# Nanobody variants against a Cucurbita pentatricopeptide repeat protein

The target was the Cucurbita pentatricopeptide repeat-containing protein At1g61870, mitochondrial-like, possibly a single domain of it.

Target sequence: MVSKGVKPNSSSYDAIIHGYGNVGDIELATKVLKSMLEDGHVSPSSRIYYSLIRSMVKEGEFDLALETCREIIKRRWVPPFEAMEGLVRGLVCISKVEEAKEVVEKTKKMLKGPAMDSWGKIEAALSL

Starting nanobody (the binder, numbered sequentially along the chain): QVQLVESGGGLVQPGGSLRLSCAASGFTLRNYNNYWVRQAPGKGPEWLSHMSPRSGTTKYTDSVKGRFTISRDNAKNTLYLQMNSLKPDDTAVYYCVALLLNSPPVLYWGQGTQVTVSS

A model of the two together, with the target as the first chain:
Amino acid sequence: MVSKGVKPNSSSYDAIIHGYGNVGDIELATKVLKSMLEDGHVSPSSRIYYSLIRSMVKEGEFDLALETCREIIKRRWVPPFEAMEGLVRGLVCISKVEEAKEVVEKTKKMLKGPAMDSWGKIEAALSL
Amino acid sequence: QVQLVESGGGLVQPGGSLRLSCAASGFTLRNYNNYWVRQAPGKGPEWLSHMSPRSGTTKYTDSVKGRFTISRDNAKNTLYLQMNSLKPDDTAVYYCVALLLNSPPVLYWGQGTQVTVSS
Repeated sequence: MVSKGVKPNSSSYDAIIHGYGNVGDIELATKVLKSMLEDGHVSPSSRIYYSLIRSMVKEGEFDLALETCREIIKRRWVPPFEAMEGLVRGLVCISKVEEAKEVVEKTKKMLKGPAMDSWGKIEAALSL
Repeated sequence: QVQLVESGGGLVQPGGSLRLSCAASGFTLRNYNNYWVRQAPGKGPEWLSHMSPRSGTTKYTDSVKGRFTISRDNAKNTLYLQMNSLKPDDTAVYYCVALLLNSPPVLYWGQGTQVTVSS
């Protein structure tokens, strides 16, 4: 057997994307995700998308976070509530109120019980 | 044929130092993003440090910043990790990683070298 090459898997890409997110380099984190998708050998996990959207909101990259949120919903995953709250507040802050309403509407349909009540309070506070 | 071969791991006491090496063959490290990643028992891989292509700009995760130093010797096509002030929590397998952001991307991952920090 010739020397064994280590084939990249989801964990390999997760570590790199998460690391870039942690140091605030959203541009490179996004480029690696895009490259992972073009590779086609490894499917991204929800953990990658959740890690990215948290980092994007933290860094104020609200347009990118909105696109990421739409992708999470398209994949039928439930976005993390705290990141969605941050996204909605951020979108309102940059005068993208209709986009904020979209996020609330779409994520609200995926939630039940206490999480739905929390959305109601946030909607009222932000006059959505 | 492409290889990344890590070496320099071993058993070290807390507070000690180690220097890890990663010899690359079949490609030129300087043209790739270079990383050190570790995996502790029962945990997922943890990104520690990055060196950018060509310019060699470095970044570190908070848990190793100030203690670990990534460097590259282009003439030897070798990446290094100088690890100082080692703690038991640094016990892990350490991997050398090279990534070229092309379409499609090229990602190489070494076999790893064990570092054990224990009394």

All structures and binding changes here were computed, and none was checked by measurement.

## CDR3 and the neighbouring loops

After p.Leu99Pro and p.Leu101Tyr, the binder was predicted to hold the target much more loosely than the incumbent, here the starting design. These CDR3 leucines had rested against target Ile16 and Val32, and Lys31 and Val32, respectively. The variant had no reliable pose. Proline's backbone restraint or tyrosine's bulk could have been responsible.

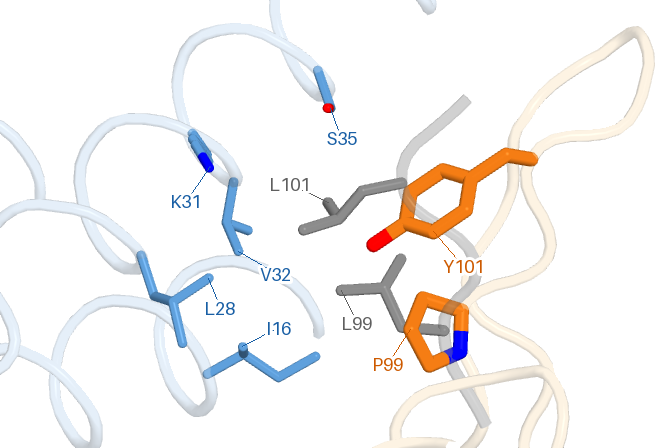
Substitutions p.Leu99Pro and p.Leu101Tyr, overlaid on the earlier pose near target Ile16, Lys31 and Val32, with old side chains gray, new ones orange and target residues blue. These views use one predicted model apiece and draw its polar contacts as dashes; the discussion ignores those that don't recur across predictions.

The combination of p.Asn33Leu, p.Thr57Ser and p.Ser103Gly amounted to a major downgrade in predicted binding. Binder Asn33 (CDR1) had only grazed target Tyr20, binder Ser103 (CDR3) had grazed target Glu38, and binder Thr57 (CDR2) had no stable partner. Such faint contacts did not explain why the variant could not be placed confidently.

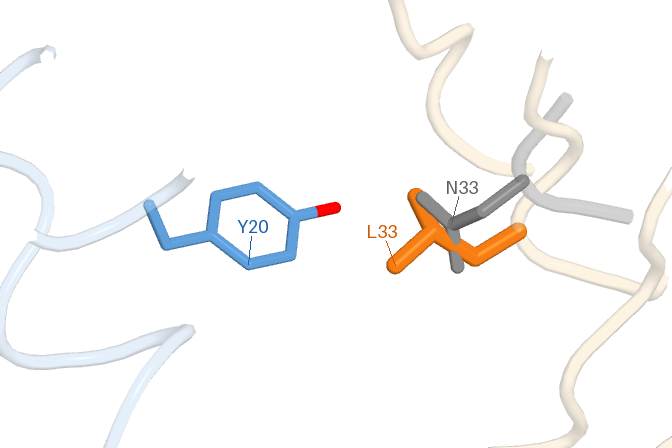
Substitution p.Asn33Leu beside target Tyr20.

Following p.Pro105Tyr alone, modelled binding was far weaker. The CDR3 proline had lain against target Ser35 and Asp39, and no dependable pose remained with tyrosine. The loop may have needed proline's rigidity or compactness.

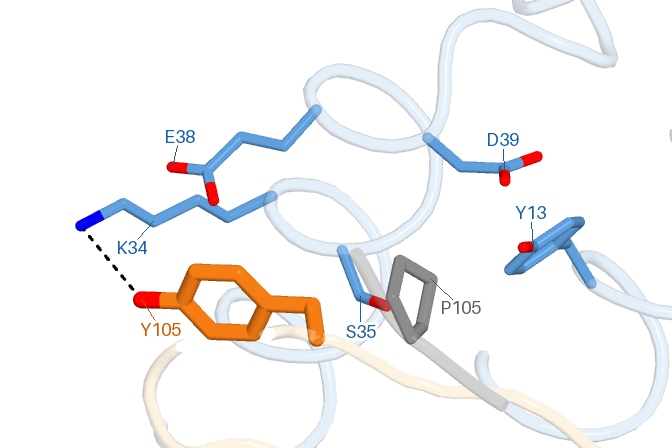
Substitution p.Pro105Tyr near target Ser35, Glu38 and Asp39.

When p.Asn33Asp and p.Leu101Ile were introduced, the computed verdict was severe impairment, with no trustworthy pose. One added a negative charge close to target Tyr20, and the other altered the branching of the side chain against target Lys31 and Val32. Their effects could not be separated.

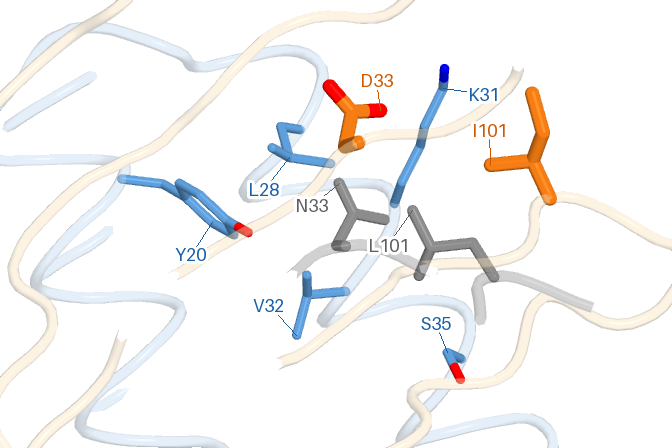
Substitutions p.Asn33Asp and p.Leu101Ile near target Tyr20, Lys31 and Val32.

The bottom line on p.Leu99Gly, p.Pro105Asp and p.Leu107Gly was much poorer predicted binding. The glycines removed CDR3 side chains that had covered target Ile16 and Val32 (from position 99) and Pro8 and Tyr13 (from 107). The aspartate risked repulsion from target Asp39. Any of these might account for the lack of a credible pose.

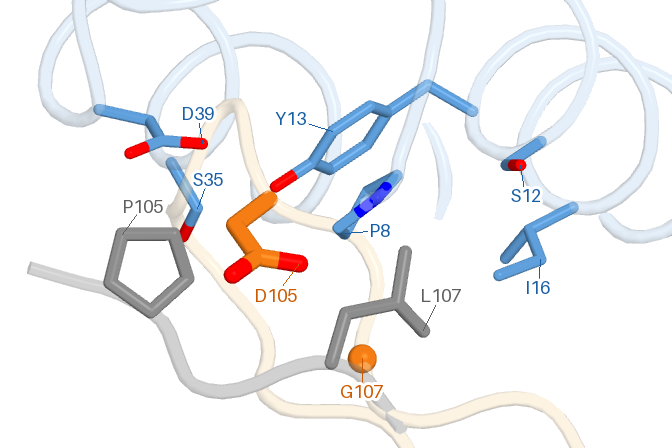
Substitutions p.Pro105Asp and p.Leu107Gly, overlaid on the earlier pose near target Pro8, Tyr13, Ser35 and Asp39.

After p.His50Ile and p.Leu99Ile, the expected hold on the target was far looser than the incumbent's, and the pose was uncertain. Binder His50 in CDR2 had both touched and hydrogen-bonded to target Tyr20. An isoleucine side chain cannot make that bond, a plausible cost, although the reshaping at binder position 99 may also have mattered.

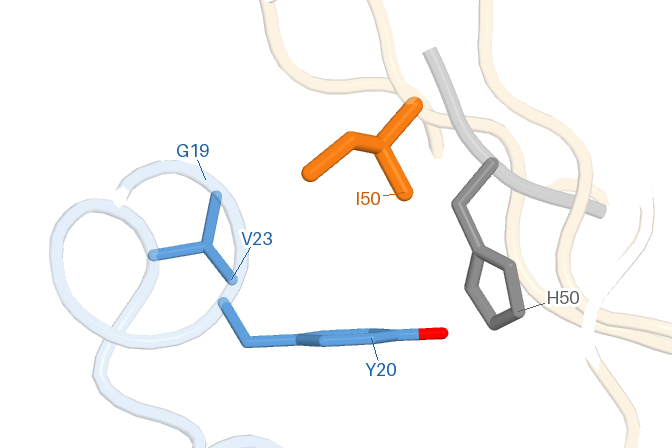
Substitution p.His50Ile near target Gly19, Tyr20 and Val23.

## Around target Tyr13, Tyr20 and Asp25

The single substitution p.Leu107Phe counted as an upgrade to predicted binding, and the variant became the incumbent. The phenyl ring kept leucine's contacts with target Pro8 and Tyr13 and reached target Ser12 and Ile16. Binder framework residue Trp47 also met target Ile16. Fuller coverage of this largely nonpolar patch probably helped.

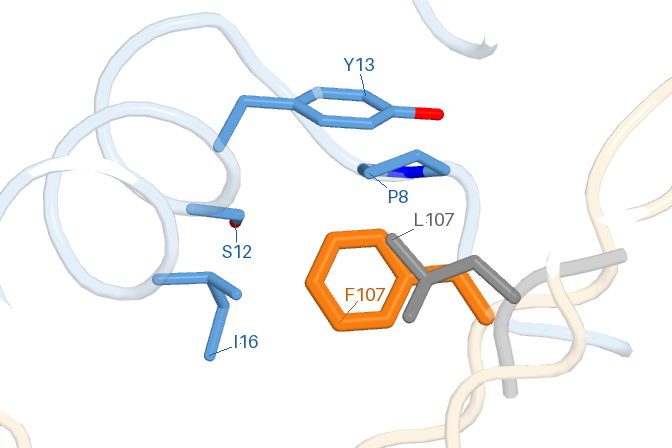
Substitution p.Leu107Phe among target Pro8, Ser12, Tyr13 and Ile16.

Following p.Lys59Leu, p.Leu99Ile and p.Val106Gly, the binder was predicted to bind much more weakly. In CDR2, Lys59 had formed a salt bridge with target Asp25, whereas leucine merely brushed target Val23. Binder position 99 traded target Val32 for Ile16, position 106 still had no stable partner, and binder Pro105 lost target Asp39. Removing the positive charge was a likely contributor, but was not tested alone.

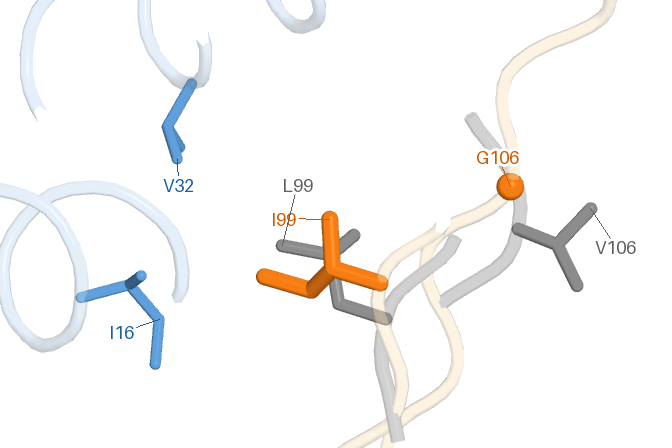
Substitutions p.Leu99Ile and p.Val106Gly with target Ile16 and Val32.

With p.Tyr35Ile and p.Val106Gly introduced, the computed verdict was improvement, and both were carried forward. Isoleucine in CDR1 kept contact with target Ile16 and Tyr20 but gave up the hydrogen bond to the latter, while binder Gly106 made no lasting contact. Binder Trp47 gained target Tyr20, perhaps given room by the smaller residue. However, binder Lys59 now touched target Asp25 without a salt bridge, and binder Leu99 and Pro105 loosened from target Val32 and Asp39. The contacts did not clearly explain the gain.

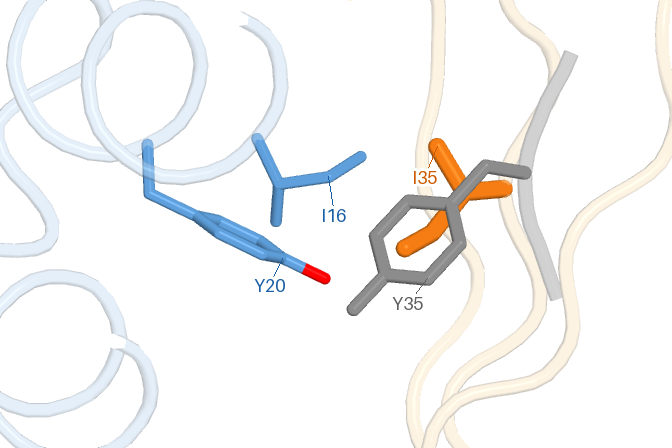
Substitution p.Tyr35Ile beside target Ile16 and Tyr20.

For p.Lys59Ser with p.Leu99Val, the bottom line was far poorer modelled binding. Binder Ser59 lost target Asp25 and only skimmed target Val23. Valine at binder position 99 lost even leucine's light contacts with target Ile16, Tyr20 and Val32. Both side chains may have been too short, and serine also lacked lysine's charge.

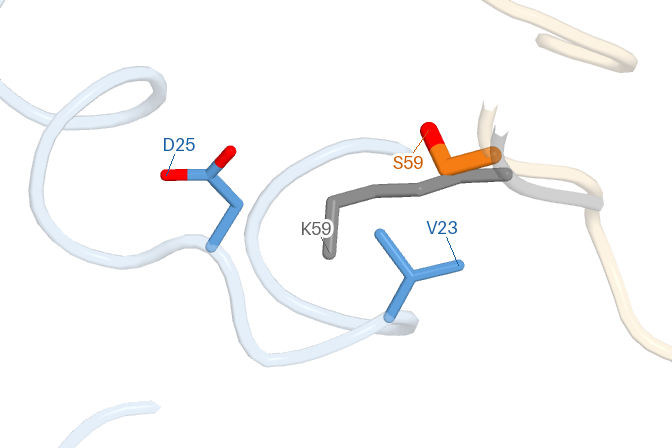
Substitution p.Lys59Ser near target Val23 and Asp25.

## CDR3 along the target helices

After p.Leu101Lys and p.Phe107Tyr, the predicted grip was looser than the incumbent's. Binder Lys101 lost target Lys31 and Val32, possibly through repulsion between the lysines. Binder Tyr107 kept target Tyr13 and Ile16 but exchanged Pro8 and Ser12 for Val32. The pose shifted, separating binder Ile35 and Trp47 from target Ile16, and binder Lys59 from target Asp25.

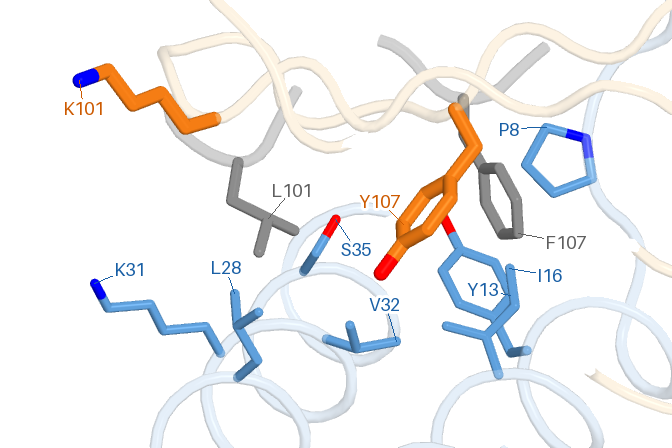
Substitutions p.Leu101Lys and p.Phe107Tyr near target Tyr13, Ile16, Lys31 and Val32.

Together, p.Leu99Asp, p.Leu101Arg and p.Phe107Tyr represented a downgrade in computed binding. Binder Asp99 found no stable partner, Arg101 scarcely reached target Lys31, and Tyr107 lay against only target Ile16 and Val32. Binder Ile35 and Pro45 lost target Ile16 and Ala15, respectively. Charges probably suited this hydrophobic stretch badly, though the tyrosine could have shared the blame.

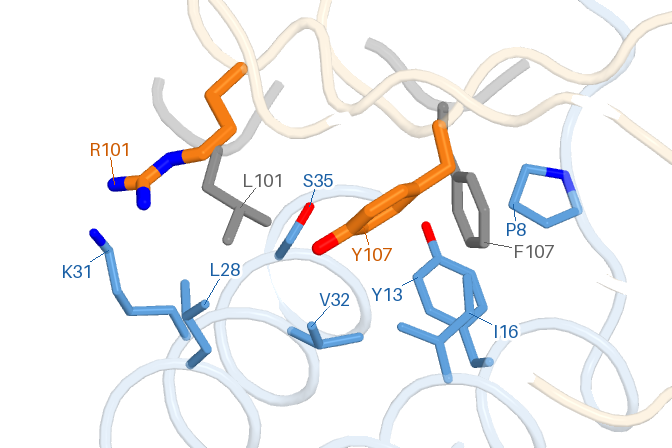
Substitutions p.Leu101Arg and p.Phe107Tyr near target Ile16, Lys31 and Val32.

Following p.Ile35Ala, p.Leu99Ile and p.Phe107Ser, the binder was expected to bind more strongly, and this variant became the incumbent. Binder Ala35 withdrew to a marginal contact with target Tyr20, while Ile99 settled against target Ile16 and Tyr20. Binder Ser107 replaced the ring's broad coverage with close contact and hydrogen bonds to target Tyr13, including one through the backbone.

Elsewhere, binder Lys59 regained its salt bridge to target Asp25, Asn33 met target Leu28 and Tyr95 met target Val6, while Pro45 lost target Ala15. Smaller side chains may have allowed a closer fit, but no single substitution could be credited. The same p.Leu99Ile had appeared in two losing variants, so any benefit from it may have depended on its neighbours.

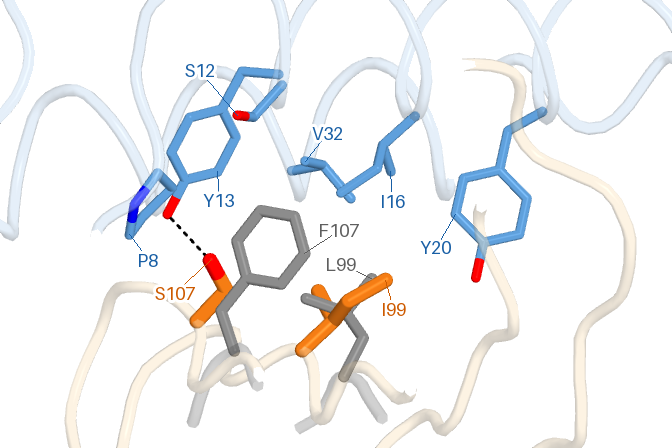
Substitutions p.Leu99Ile and p.Phe107Ser near target Tyr13, Ile16 and Tyr20.

When p.Asn33Met and p.Leu100Gly were introduced, the predicted verdict was heavy impairment, without a convincing pose. Binder Asn33 had rested on target Leu28, and the backbone of binder Leu100 had hydrogen-bonded to target Ser35. Glycine could in principle keep that bond, so a floppier CDR3 or crowding by methionine seemed possible causes.

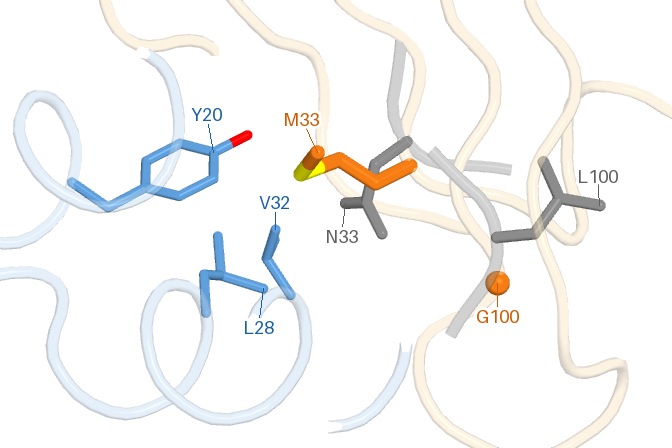
Substitutions p.Asn33Met and p.Leu100Gly near target Tyr20, Leu28 and Val32.

The bottom line on p.Leu101Val and p.Pro105Asn was poorer expected binding. Binder Val101 kept target Lys31 and gained a backbone hydrogen bond to target Ser35, but lost Leu28 and Val32. Proline had lain against target Ser35, Glu38 and Asp39, whereas asparagine only brushed Tyr13 and Asp39. Binder Gly106 lost its backbone bond to target Ser35, and binder Trp47 and Lys59 loosened from target Ile16 and Asp25. The new bond apparently could not offset these losses.

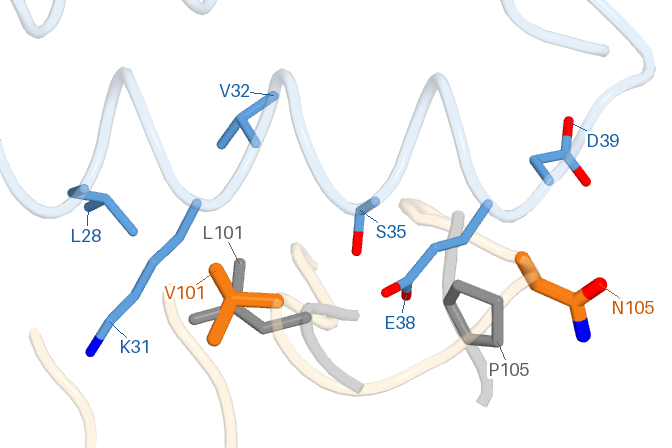
Substitutions p.Leu101Val and p.Pro105Asn near target Leu28, Lys31, Val32, Ser35 and Asp39.

After p.Ser107His alone, the modelled hold was much looser than the incumbent's. Histidine covered target Pro8, Ser12, Tyr13 and Ile16, as phenylalanine once had, but lost serine's hydrogen bonds to Tyr13. Binder Trp47 lost target Ile16, Leu100 its bond to target Ser35, and Pro105 target Glu38. In this setting, a ring probably disturbed the seating of the loop.

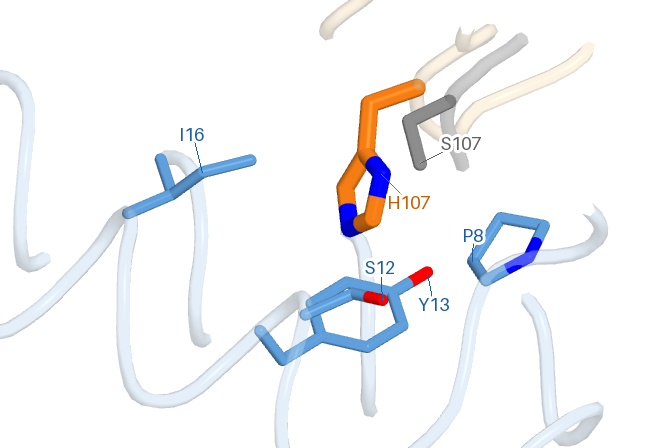
Substitution p.Ser107His among target Pro8, Ser12, Tyr13 and Ile16.

## The whole interface

The best design carried p.Tyr35Ala, p.Leu99Ile, p.Val106Gly and p.Leu107Ser relative to the start. It was predicted to bind far better than the starting nanobody, with a confidently modelled interface.

Final sequence: QVQLVESGGGLVQPGGSLRLSCAASGFTLRNYNNAWVRQAPGKGPEWLSHMSPRSGTTKYTDSVKGRFTISRDNAKNTLYLQMNSLKPDDTAVYYCVAILLNSPPGSYWGQGTQVTVSS

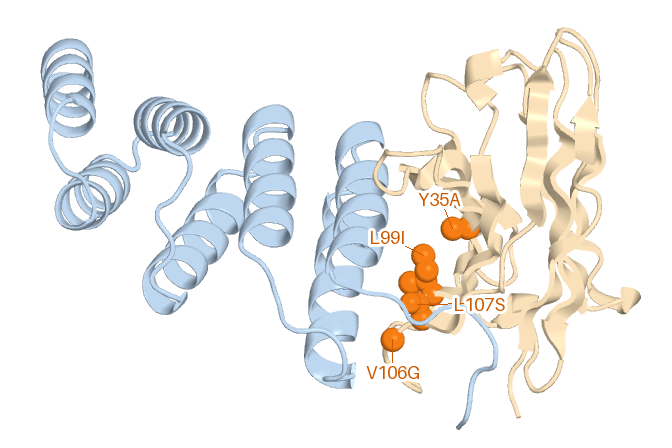
The final complex, with the target pale blue, the binder pale orange and side chains that differ from the start as orange spheres.

## What the target wants from a binder

The predictions favored nonpolar coverage of target Ile16, Tyr20, Leu28 and Val32, supplied mainly by binder Trp47, Ile99 and Leu101. Around this core, they favored binder His50 hydrogen-bonding to target Tyr20, a positive Lys59 facing target Asp25, and a compact Pro105 against target Ser35, Glu38 and Asp39. The backbone of binder Leu100 and Gly106 bonded to target Ser35. Framework residues never varied here, including binder Val2, Trp109, Gly110 and Gln111, held the target's N-terminal loop.

At binder position 107, phenylalanine was favored over leucine early on. Alongside Ala35 and Ile99, however, a small serine hydrogen-bonding to target Tyr13 was strongly favored over histidine. Binder position 35 did not need a large side chain in that combination.

The predictions argued against bulky tyrosine at binder position 105. With less certainty, since these came in combinations, they also disfavored charges at 99 or 101, shortening the side chains at 99 to 101, and replacing Asn33, His50 or Lys59.